The target is 8-amino-7-oxononanoate synthase from Burkholderia, and the sequence used here may represent a single domain of it. Its binding site is a patch of helices and loops where aromatic and other nonpolar side chains lie among acidic ones.

Target sequence: MPIPSFPIVTMSTTFLSHQDAIQHWLVQRFAQLAEVPAQSIEVERPFADYQLDSAVAVTVSRELSEQLGRDLPITLFWEYPTIAALSAALVQPA

Starting design, an 82-residue minibinder: SMEEEVIREIEGVIREAEDYFSRLEVIEEDRRSFERLIRAIKERLRYAIERGASAERLARLLADVELVIGHAFLRAAERAAQ

Predicted starting complex, target first:
């Protein structure tokens, strides 16, 4: 199964569409790895409530790093403990 | 109890990490990031205790805490060497 690309074409607005693209990617990838429907993923729900497997977090961190061309450490999932918070943090300049 | 034993182990890991990191030469951004990480870990432990987490769930938290702290150490050390 190919890793989904950022759906930028579906978000044709300004800076907010970049944040929405990252958020959408995270929703799709978490749903895929957790084997649940994407609509069951709550972007403001803490990662701790999902009982996230460490291997999932490592995988997502690596994949997101590749998509963004940035070095994104797994610690970000603890510092920004929801999909919404993480996506907002990632659109800010490094 | 088994829960109390695992909680003490998590708290010990946190204290050891804080002590080790305080002696490590790191760039300022990574020191602030580490401080945020520790606060997040403490909050997650508090949350697990309040919800009556089982020893099994606490042991998984311990493993996750060890992993993320180890990662934070490696990253900070690598960046300080540059």
């Amino acid at each position: 199964m190919p890793i989904p690309s950022f759906p930028i074409v579906t978000m044709s607005t300004t800076f907010l569409s970049h944040q929405d693209a990252i958020q959408h990617w995270l929703v799709q990838r978490f749903a895929q790895l957790a084997e649940v429907p994407a609509q069951s993923i709550e972007v403001e729900r803490p990662f701790a409530d999902y009982q996230l497997d460490s291997a999932v977090a490592v995988t997502v961190s690596r994949e997101l790093s590749e998509q963004l061309g940035r070095d994104l450490p797994i610690t970000l999932f603890w510092e920004y403990p929801t999909i919404a918070a993480l996506s907002a943090a990632l659109v800010q300049p490094a | 109890s088994m829960e109390e034993e695992v909680i003490r182990e998590i708290e010990g890991v946190i204290r050891e990490a804080e002590d080790y990191f305080s002696r490590l030469e790191v760039i300022e951004e990574d020191r602030r990031s580490f401080e945020r990480l520790i606060r997040a870990i403490k909050e997650r432990l508090r949350y697990a205790i309040e919800r009556g987490a089982s020893a099994e769930r606490l042991a998984r938290l311990l493993a996750d805490v060890e992993l993320v702290i180890g990662h934070a150490f490696l990253r900070a050390a690598e960046r300080a060497a540059q």

All structures and binding outcomes described here are computed predictions, not experimental measurements.

The starting binder meets the target with helices 2 and 3. Binder residues Leu37, Ala40, Ile41, Arg44, Leu61, Asp64, Val65 and Val68 surround target Trp78, while binder Arg36, Arg51 and Arg75 form salt bridges with target Glu79, Asp49 and Asp71, respectively. All mutations are in the binder, and each variant is made from and compared with the baseline, the best design up to that point.

## Variant 1: Tyr47Phe

For Tyr47Phe, predicted binding is essentially flat. On helix 2, the tyrosine only grazes target Asp49, whereas phenylalanine rests against it. Binder Arg36 gains packing and a hydrogen bond with target Tyr80, while binder Val68 loses contact with target Thr75. These changes may cancel, and the mutation is not kept.

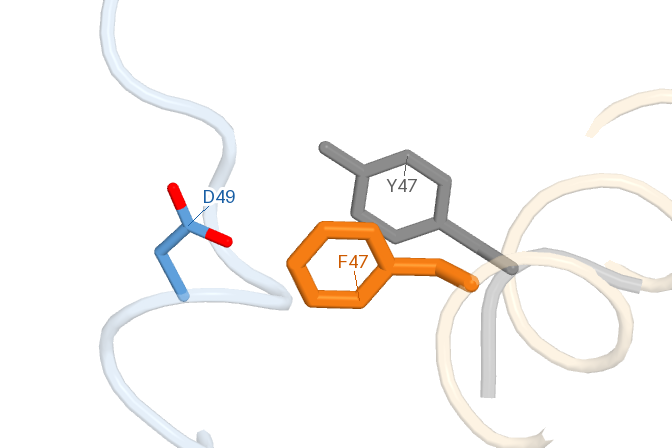
Tyr47Phe beside target Asp49, with the old side chain in gray, the new one in orange and the target residue in blue. Dashes in these pictures mark polar contacts in a single prediction; the discussion ignores those that don't recur across predictions.

## Variant 2: Leu37Phe

Carrying Leu37Phe, the binder forms a weaker predicted interaction than the baseline. The helix 2 leucine lies against target Trp78, and the variant cannot be placed reliably on the target. A rigid ring may be too bulky here, and leucine stays.

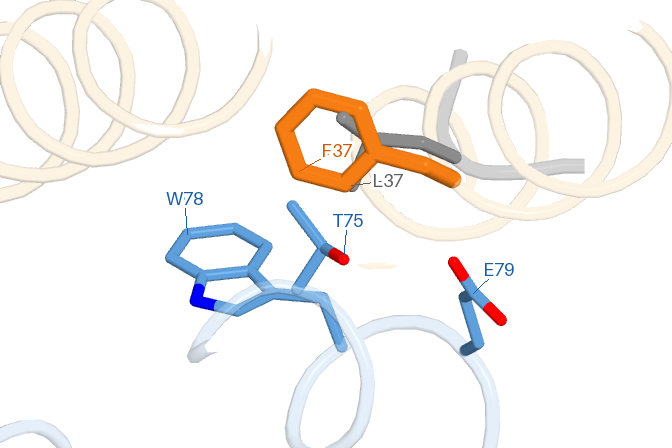
Leu37Phe with target Thr75, Trp78 and Glu79.

## Variant 3: Arg75Val

After Arg75Val, the binder is predicted to hold the target more loosely than the baseline does. The helix 3 arginine forms a salt bridge with target Asp71 and lies along target Pro73. The variant's binding mode is uncertain, but valine offers neither that charge nor that reach. Arginine is retained.

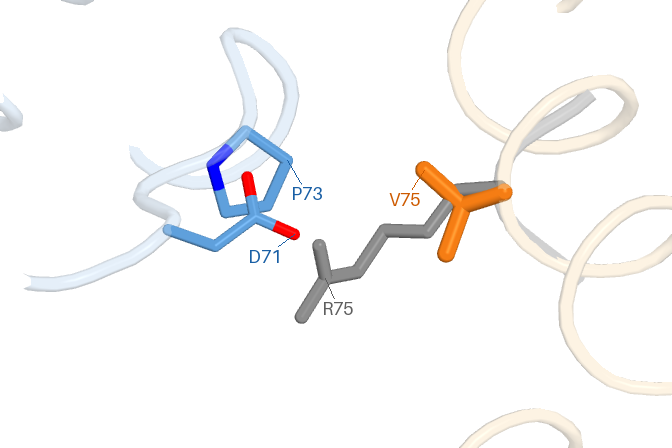
Arg75Val, overlaid on the earlier pose, with target Asp71 and Pro73.

## Variant 4: Tyr47Arg + Arg60Lys

Given Tyr47Arg + Arg60Lys, the variant is expected to surpass the baseline in binding. Binder position 47 trades a glancing contact with target Asp49 for one with target Pro46, and position 60, on helix 3, makes no consistent contact before or after. Binder Arg36 gains packing and a hydrogen bond with target Tyr80, while binder Asp64 loses its hydrogen bond to target Ser54. This comparison cannot separate the mutations, and both enter the baseline.

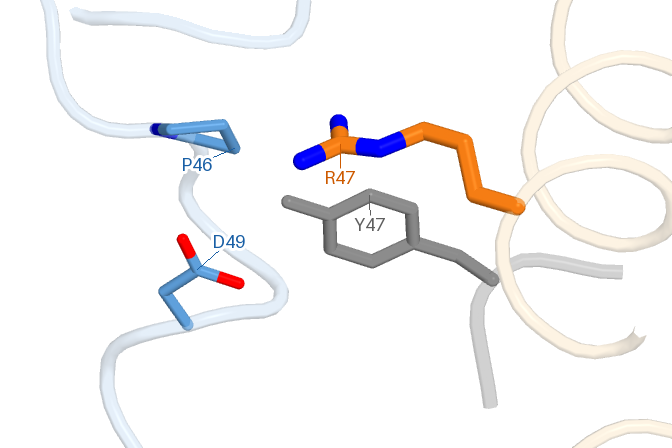
Tyr47Arg with target Pro46 and Asp49.

## Variant 5: Arg44Asn

With Arg44Asn, predicted binding is sharply down. The helix 2 arginine lies across target Ala48 and Trp78, and the variant yields no dependable complex. Asparagine is probably too short to cover this surface and is not adopted.

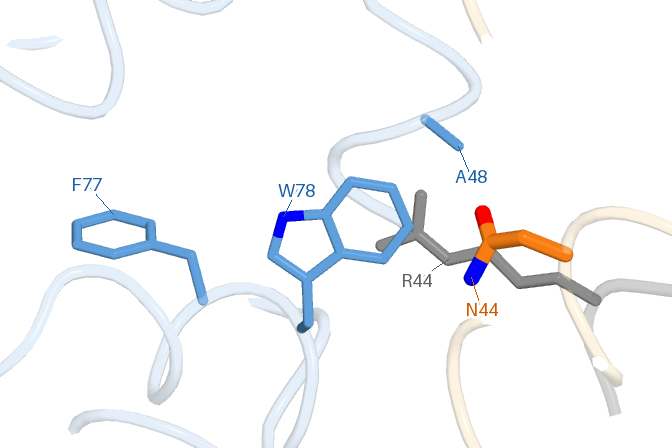
Arg44Asn with target Ala48, Phe77 and Trp78.

## Variant 6: Val68Ser

With Val68Ser, the modelled interaction is far weaker than that of the baseline. The helix 3 valine touches target Thr75 and Trp78, whereas the serine variant has no well-defined placement. A small polar side chain plausibly leaves these residues poorly buried. Valine stays.

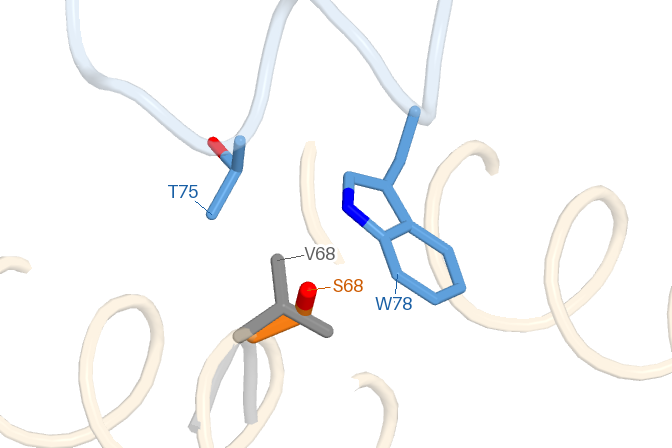
Val68Ser, overlaid on the earlier pose, with target Thr75 and Trp78.

## Variant 7: Arg47Phe

After Arg47Phe, the predicted hold on the target is looser than the baseline's. A marginal contact shifts from target Pro46 to target Asp49, and binder Asp64 recovers its hydrogen bond to target Ser54, evidently without compensating. This suggests that binder Arg47, which is kept, contributes to the gain in variant 4, perhaps through attraction to the acidic site.

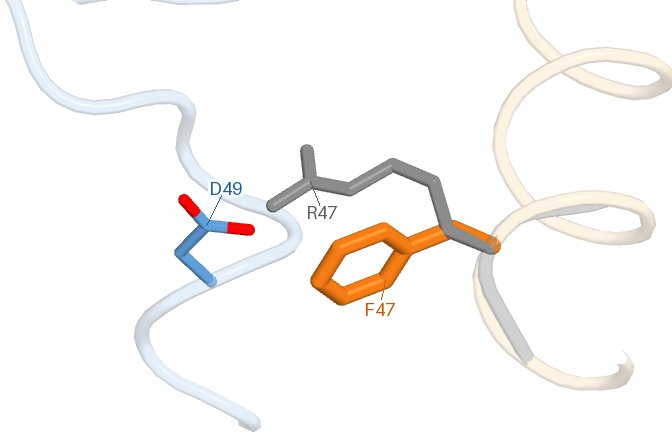
Arg47Phe near target Asp49, with the old binder overlaid on the new pose.

## Variant 8: Arg36Lys + Arg44Met

Given Arg36Lys + Arg44Met, binding is expected to fall far short of the baseline. On helix 2, binder Arg36 engages target Glu79 and Tyr80, and binder Arg44 covers target Ala48 and Trp78. Lysine preserves charge and methionine nonpolar length, yet no reliable complex emerges. Either lost guanidinium group could be responsible, and both arginines remain.

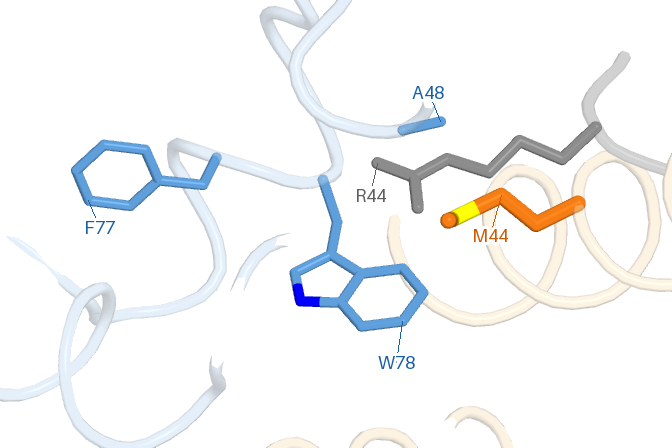
Arg44Met with target Ala48, Phe77 and Trp78.

## Variant 9: Leu61Tyr + Asp64Asn

For Leu61Tyr + Asp64Asn, computed binding is steeply down. On helix 3, the leucine skims target Trp78 and the aspartate sits against it. The pair adds bulk and removes a charge beside that ring, but without a trustworthy model of the complex the cause is unresolved. Neither mutation is kept.

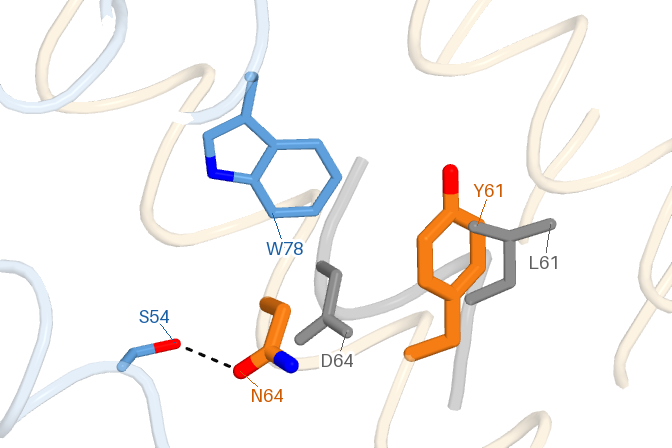
Leu61Tyr + Asp64Asn with target Ser54 and Trp78.

## Variant 10: Tyr20Arg

Carrying Tyr20Arg, the binder forms a stronger predicted interaction than the baseline. Neither side chain at this helix 1 position contacts the target consistently, so the contacts do not explain the gain. An effect on the binder's fold or overall charge is possible. The mutation joins the baseline.

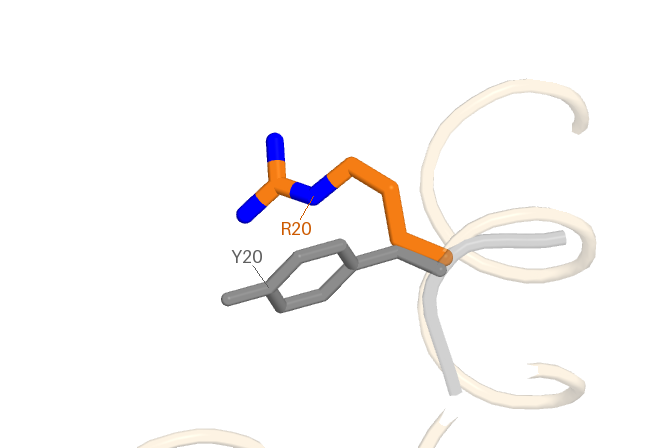
Tyr20Arg, with no target residue near enough to be drawn.

## Variant 11: Ser33Glu

After Ser33Glu, the binder is predicted to hold on far more loosely than the baseline does. The helix 2 serine hydrogen-bonds to target Glu79. Glutamate would bring a larger, negatively charged group toward that carboxylate, which may explain why the variant finds no convincing binding mode. Serine is retained.

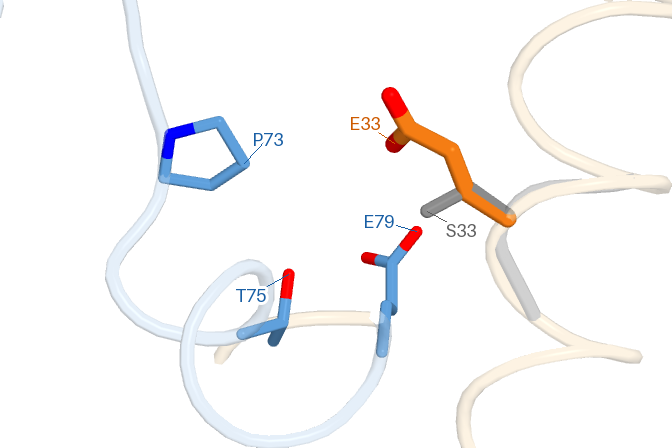
Ser33Glu, overlaid on the earlier pose, with target Pro73, Thr75 and Glu79.

## Variant 12: Leu61Tyr

Given Leu61Tyr alone, the variant is expected to fall short of the baseline in binding. Tyrosine contacts target Trp78 more fully than leucine does, but binder Ala40 and Val65 lose their contacts with that ring. The extra bulk appears to disturb the pocket, and leucine stays.

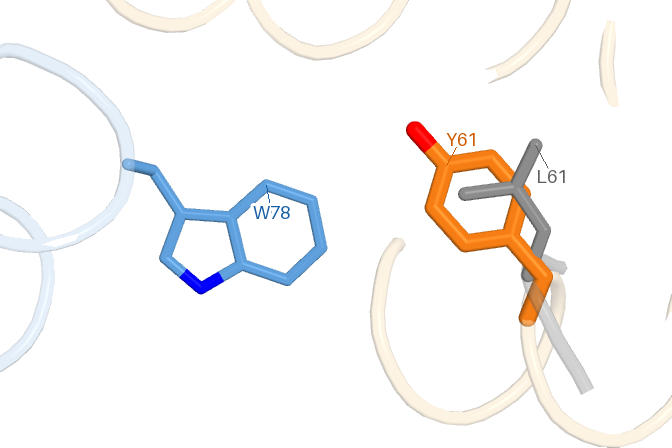
Leu61Tyr beside target Trp78.

## Variant 13: Asp64Ile + Val68Met

The prediction for Asp64Ile + Val68Met is a large drop in binding. Both original residues border target Trp78, and the valine also meets target Thr75. The variant cannot be positioned with confidence. Its larger nonpolar side chains may crowd the site, although neither can be blamed individually, and both are set aside.

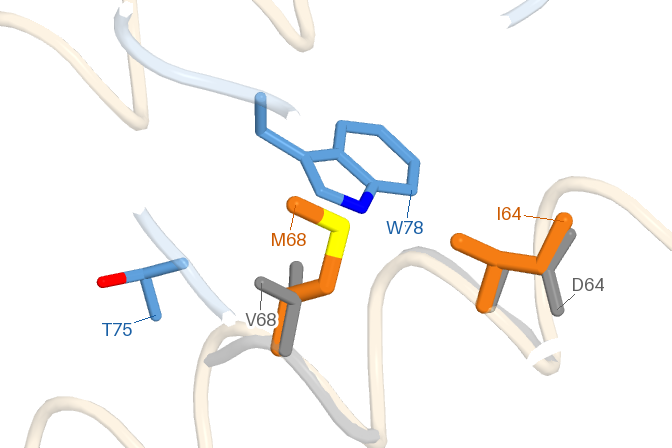
Asp64Ile + Val68Met, overlaid on the earlier pose, with target Thr75 and Trp78.

## Variant 14: Asp64Ser

With Asp64Ser, the computed interaction is weaker than that of the baseline. Serine rests against target Trp78 as aspartate does, so the contacts offer no clear explanation. Aspartate is kept.

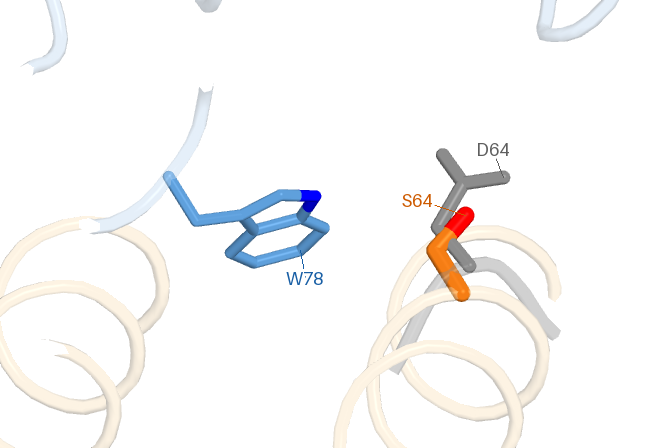
Asp64Ser beside target Trp78.

## Variant 15: Arg44Lys

After Arg44Lys, the modelled hold on the target is much looser than the baseline's. Lysine keeps the positive charge, but no reliable arrangement replaces the arginine's contacts with target Ala48 and Trp78. Together with the asparagine and methionine variants, this suggests that arginine's reach and flat guanidinium group matter. The baseline is unchanged.

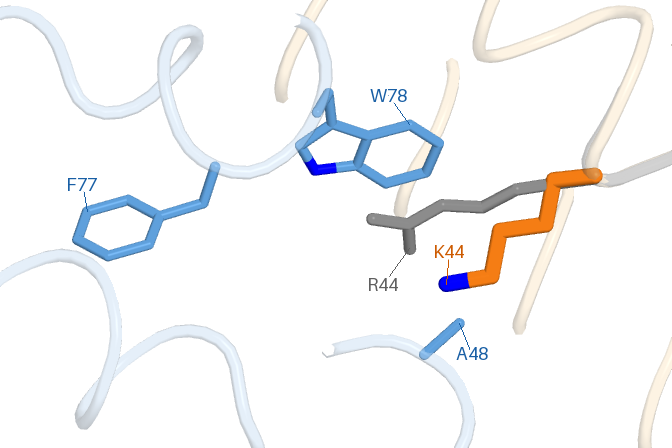
Arg44Lys, overlaid on the earlier pose, with target Ala48, Phe77 and Trp78.

## Variant 16: Ala72Met

Given Ala72Met, the variant is expected to roughly equal the baseline in binding. Both side chains at this helix 3 position merely brush target Thr75, so the added length seems to find little to bury. The mutation is not carried forward.

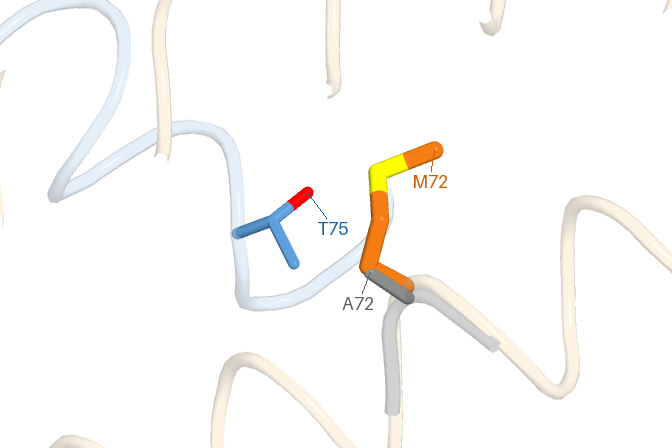
Ala72Met near target Thr75.

## Variant 17: Arg36Lys + Ile41Arg

For Arg36Lys + Ile41Arg, predicted binding is far down. Binder Arg36 ordinarily bonds with target Glu79 and Tyr80, and binder Ile41, also on helix 2, lines the pocket for target Trp78. No credible complex is obtained. Burying a charge in that pocket is probably costly, although the lysine may also contribute. Neither mutation is adopted.

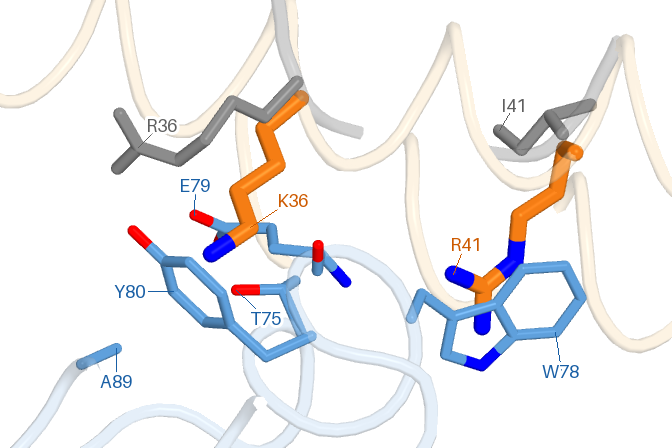
Arg36Lys + Ile41Arg, overlaid on the earlier pose, with target residues including Trp78, Glu79 and Tyr80.

## Variant 18: Arg36Glu + Leu61Phe

Carrying Arg36Glu + Leu61Phe, the binder forms a weaker predicted interaction than the baseline. It also sits differently on the target. In place of the arginine's bonds to target Glu79 and Tyr80, glutamate lies near the like-charged target Asp53, while binder position 61 moves from target Trp78 to target Ile74. Charge reversal, added bulk or both could drive the shift, and the pair is dropped.

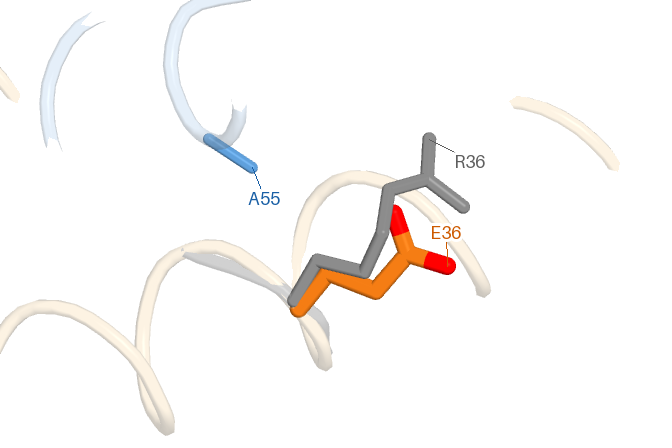
Arg36Glu near target Ala55, with the old binder overlaid on the new pose.

## Variant 19: Ala40Gly

After Ala40Gly, the binder is predicted to hold the target far more tightly than the baseline does. The helix 2 alanine presses against target Trp78, which glycine hardly reaches. Elsewhere, binder Arg44 gains a hydrogen bond to the backbone of target Phe77, binder Arg47 settles against target Pro46, and binder Arg75 adds packing with target Asp71. Although glycine usually destabilizes a helix, removing the methyl group may let the surfaces fit more closely. The mutation is kept.

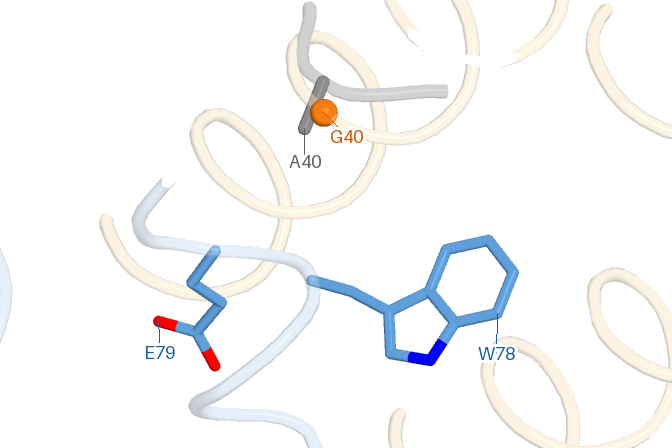
Ala40Gly with target Trp78 and Glu79.

## The resulting design and its interface

The best design overall is variant 19, which carries Tyr20Arg + Ala40Gly + Tyr47Arg + Arg60Lys. Its interface is modelled with confidence, and its predicted binding is far better than that of the starting design.

Final sequence: SMEEEVIREIEGVIREAEDRFSRLEVIEEDRRSFERLIRGIKERLRRAIERGASAERLAKLLADVELVIGHAFLRAAERAAQ

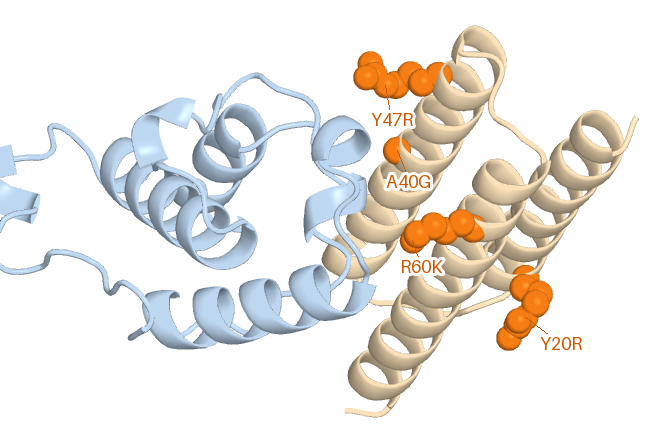
The final complex, with the target in pale blue, the binder in pale orange and side chains that differ from the start as orange spheres.

The predictions favor a closely fitted pocket around target Trp78, lined by aliphatic side chains at binder Leu37, Ile41, Leu61, Val65 and Val68. Beside these, they prefer glycine to alanine at position 40, and arginine at 44 and aspartate at 64 to every replacement tried.

Around the pocket, they favor hydrogen-bond donors and positive charge facing the target's acidic residues. Binder Ser33 and Arg36 meet target Glu79, binder Arg47 and Arg51 pair with target Asp49, and binder Arg75 and Arg79 pair with target Asp71, while binder His71 covers target Ile74. Support for binder positions 51, 65, 71 and 79 rests on modelled contacts alone, and positions 36 and 41 are varied only alongside other mutations. Binder Arg20 is favored without any steady contact.

The changes to avoid in the binder, according to the predictions, are aromatic bulk at 37 or 61, a small polar residue at 68, an acidic residue facing target Glu79, and loss of the arginine at 44, 47 or 75. At position 44, even lysine is a poor substitute.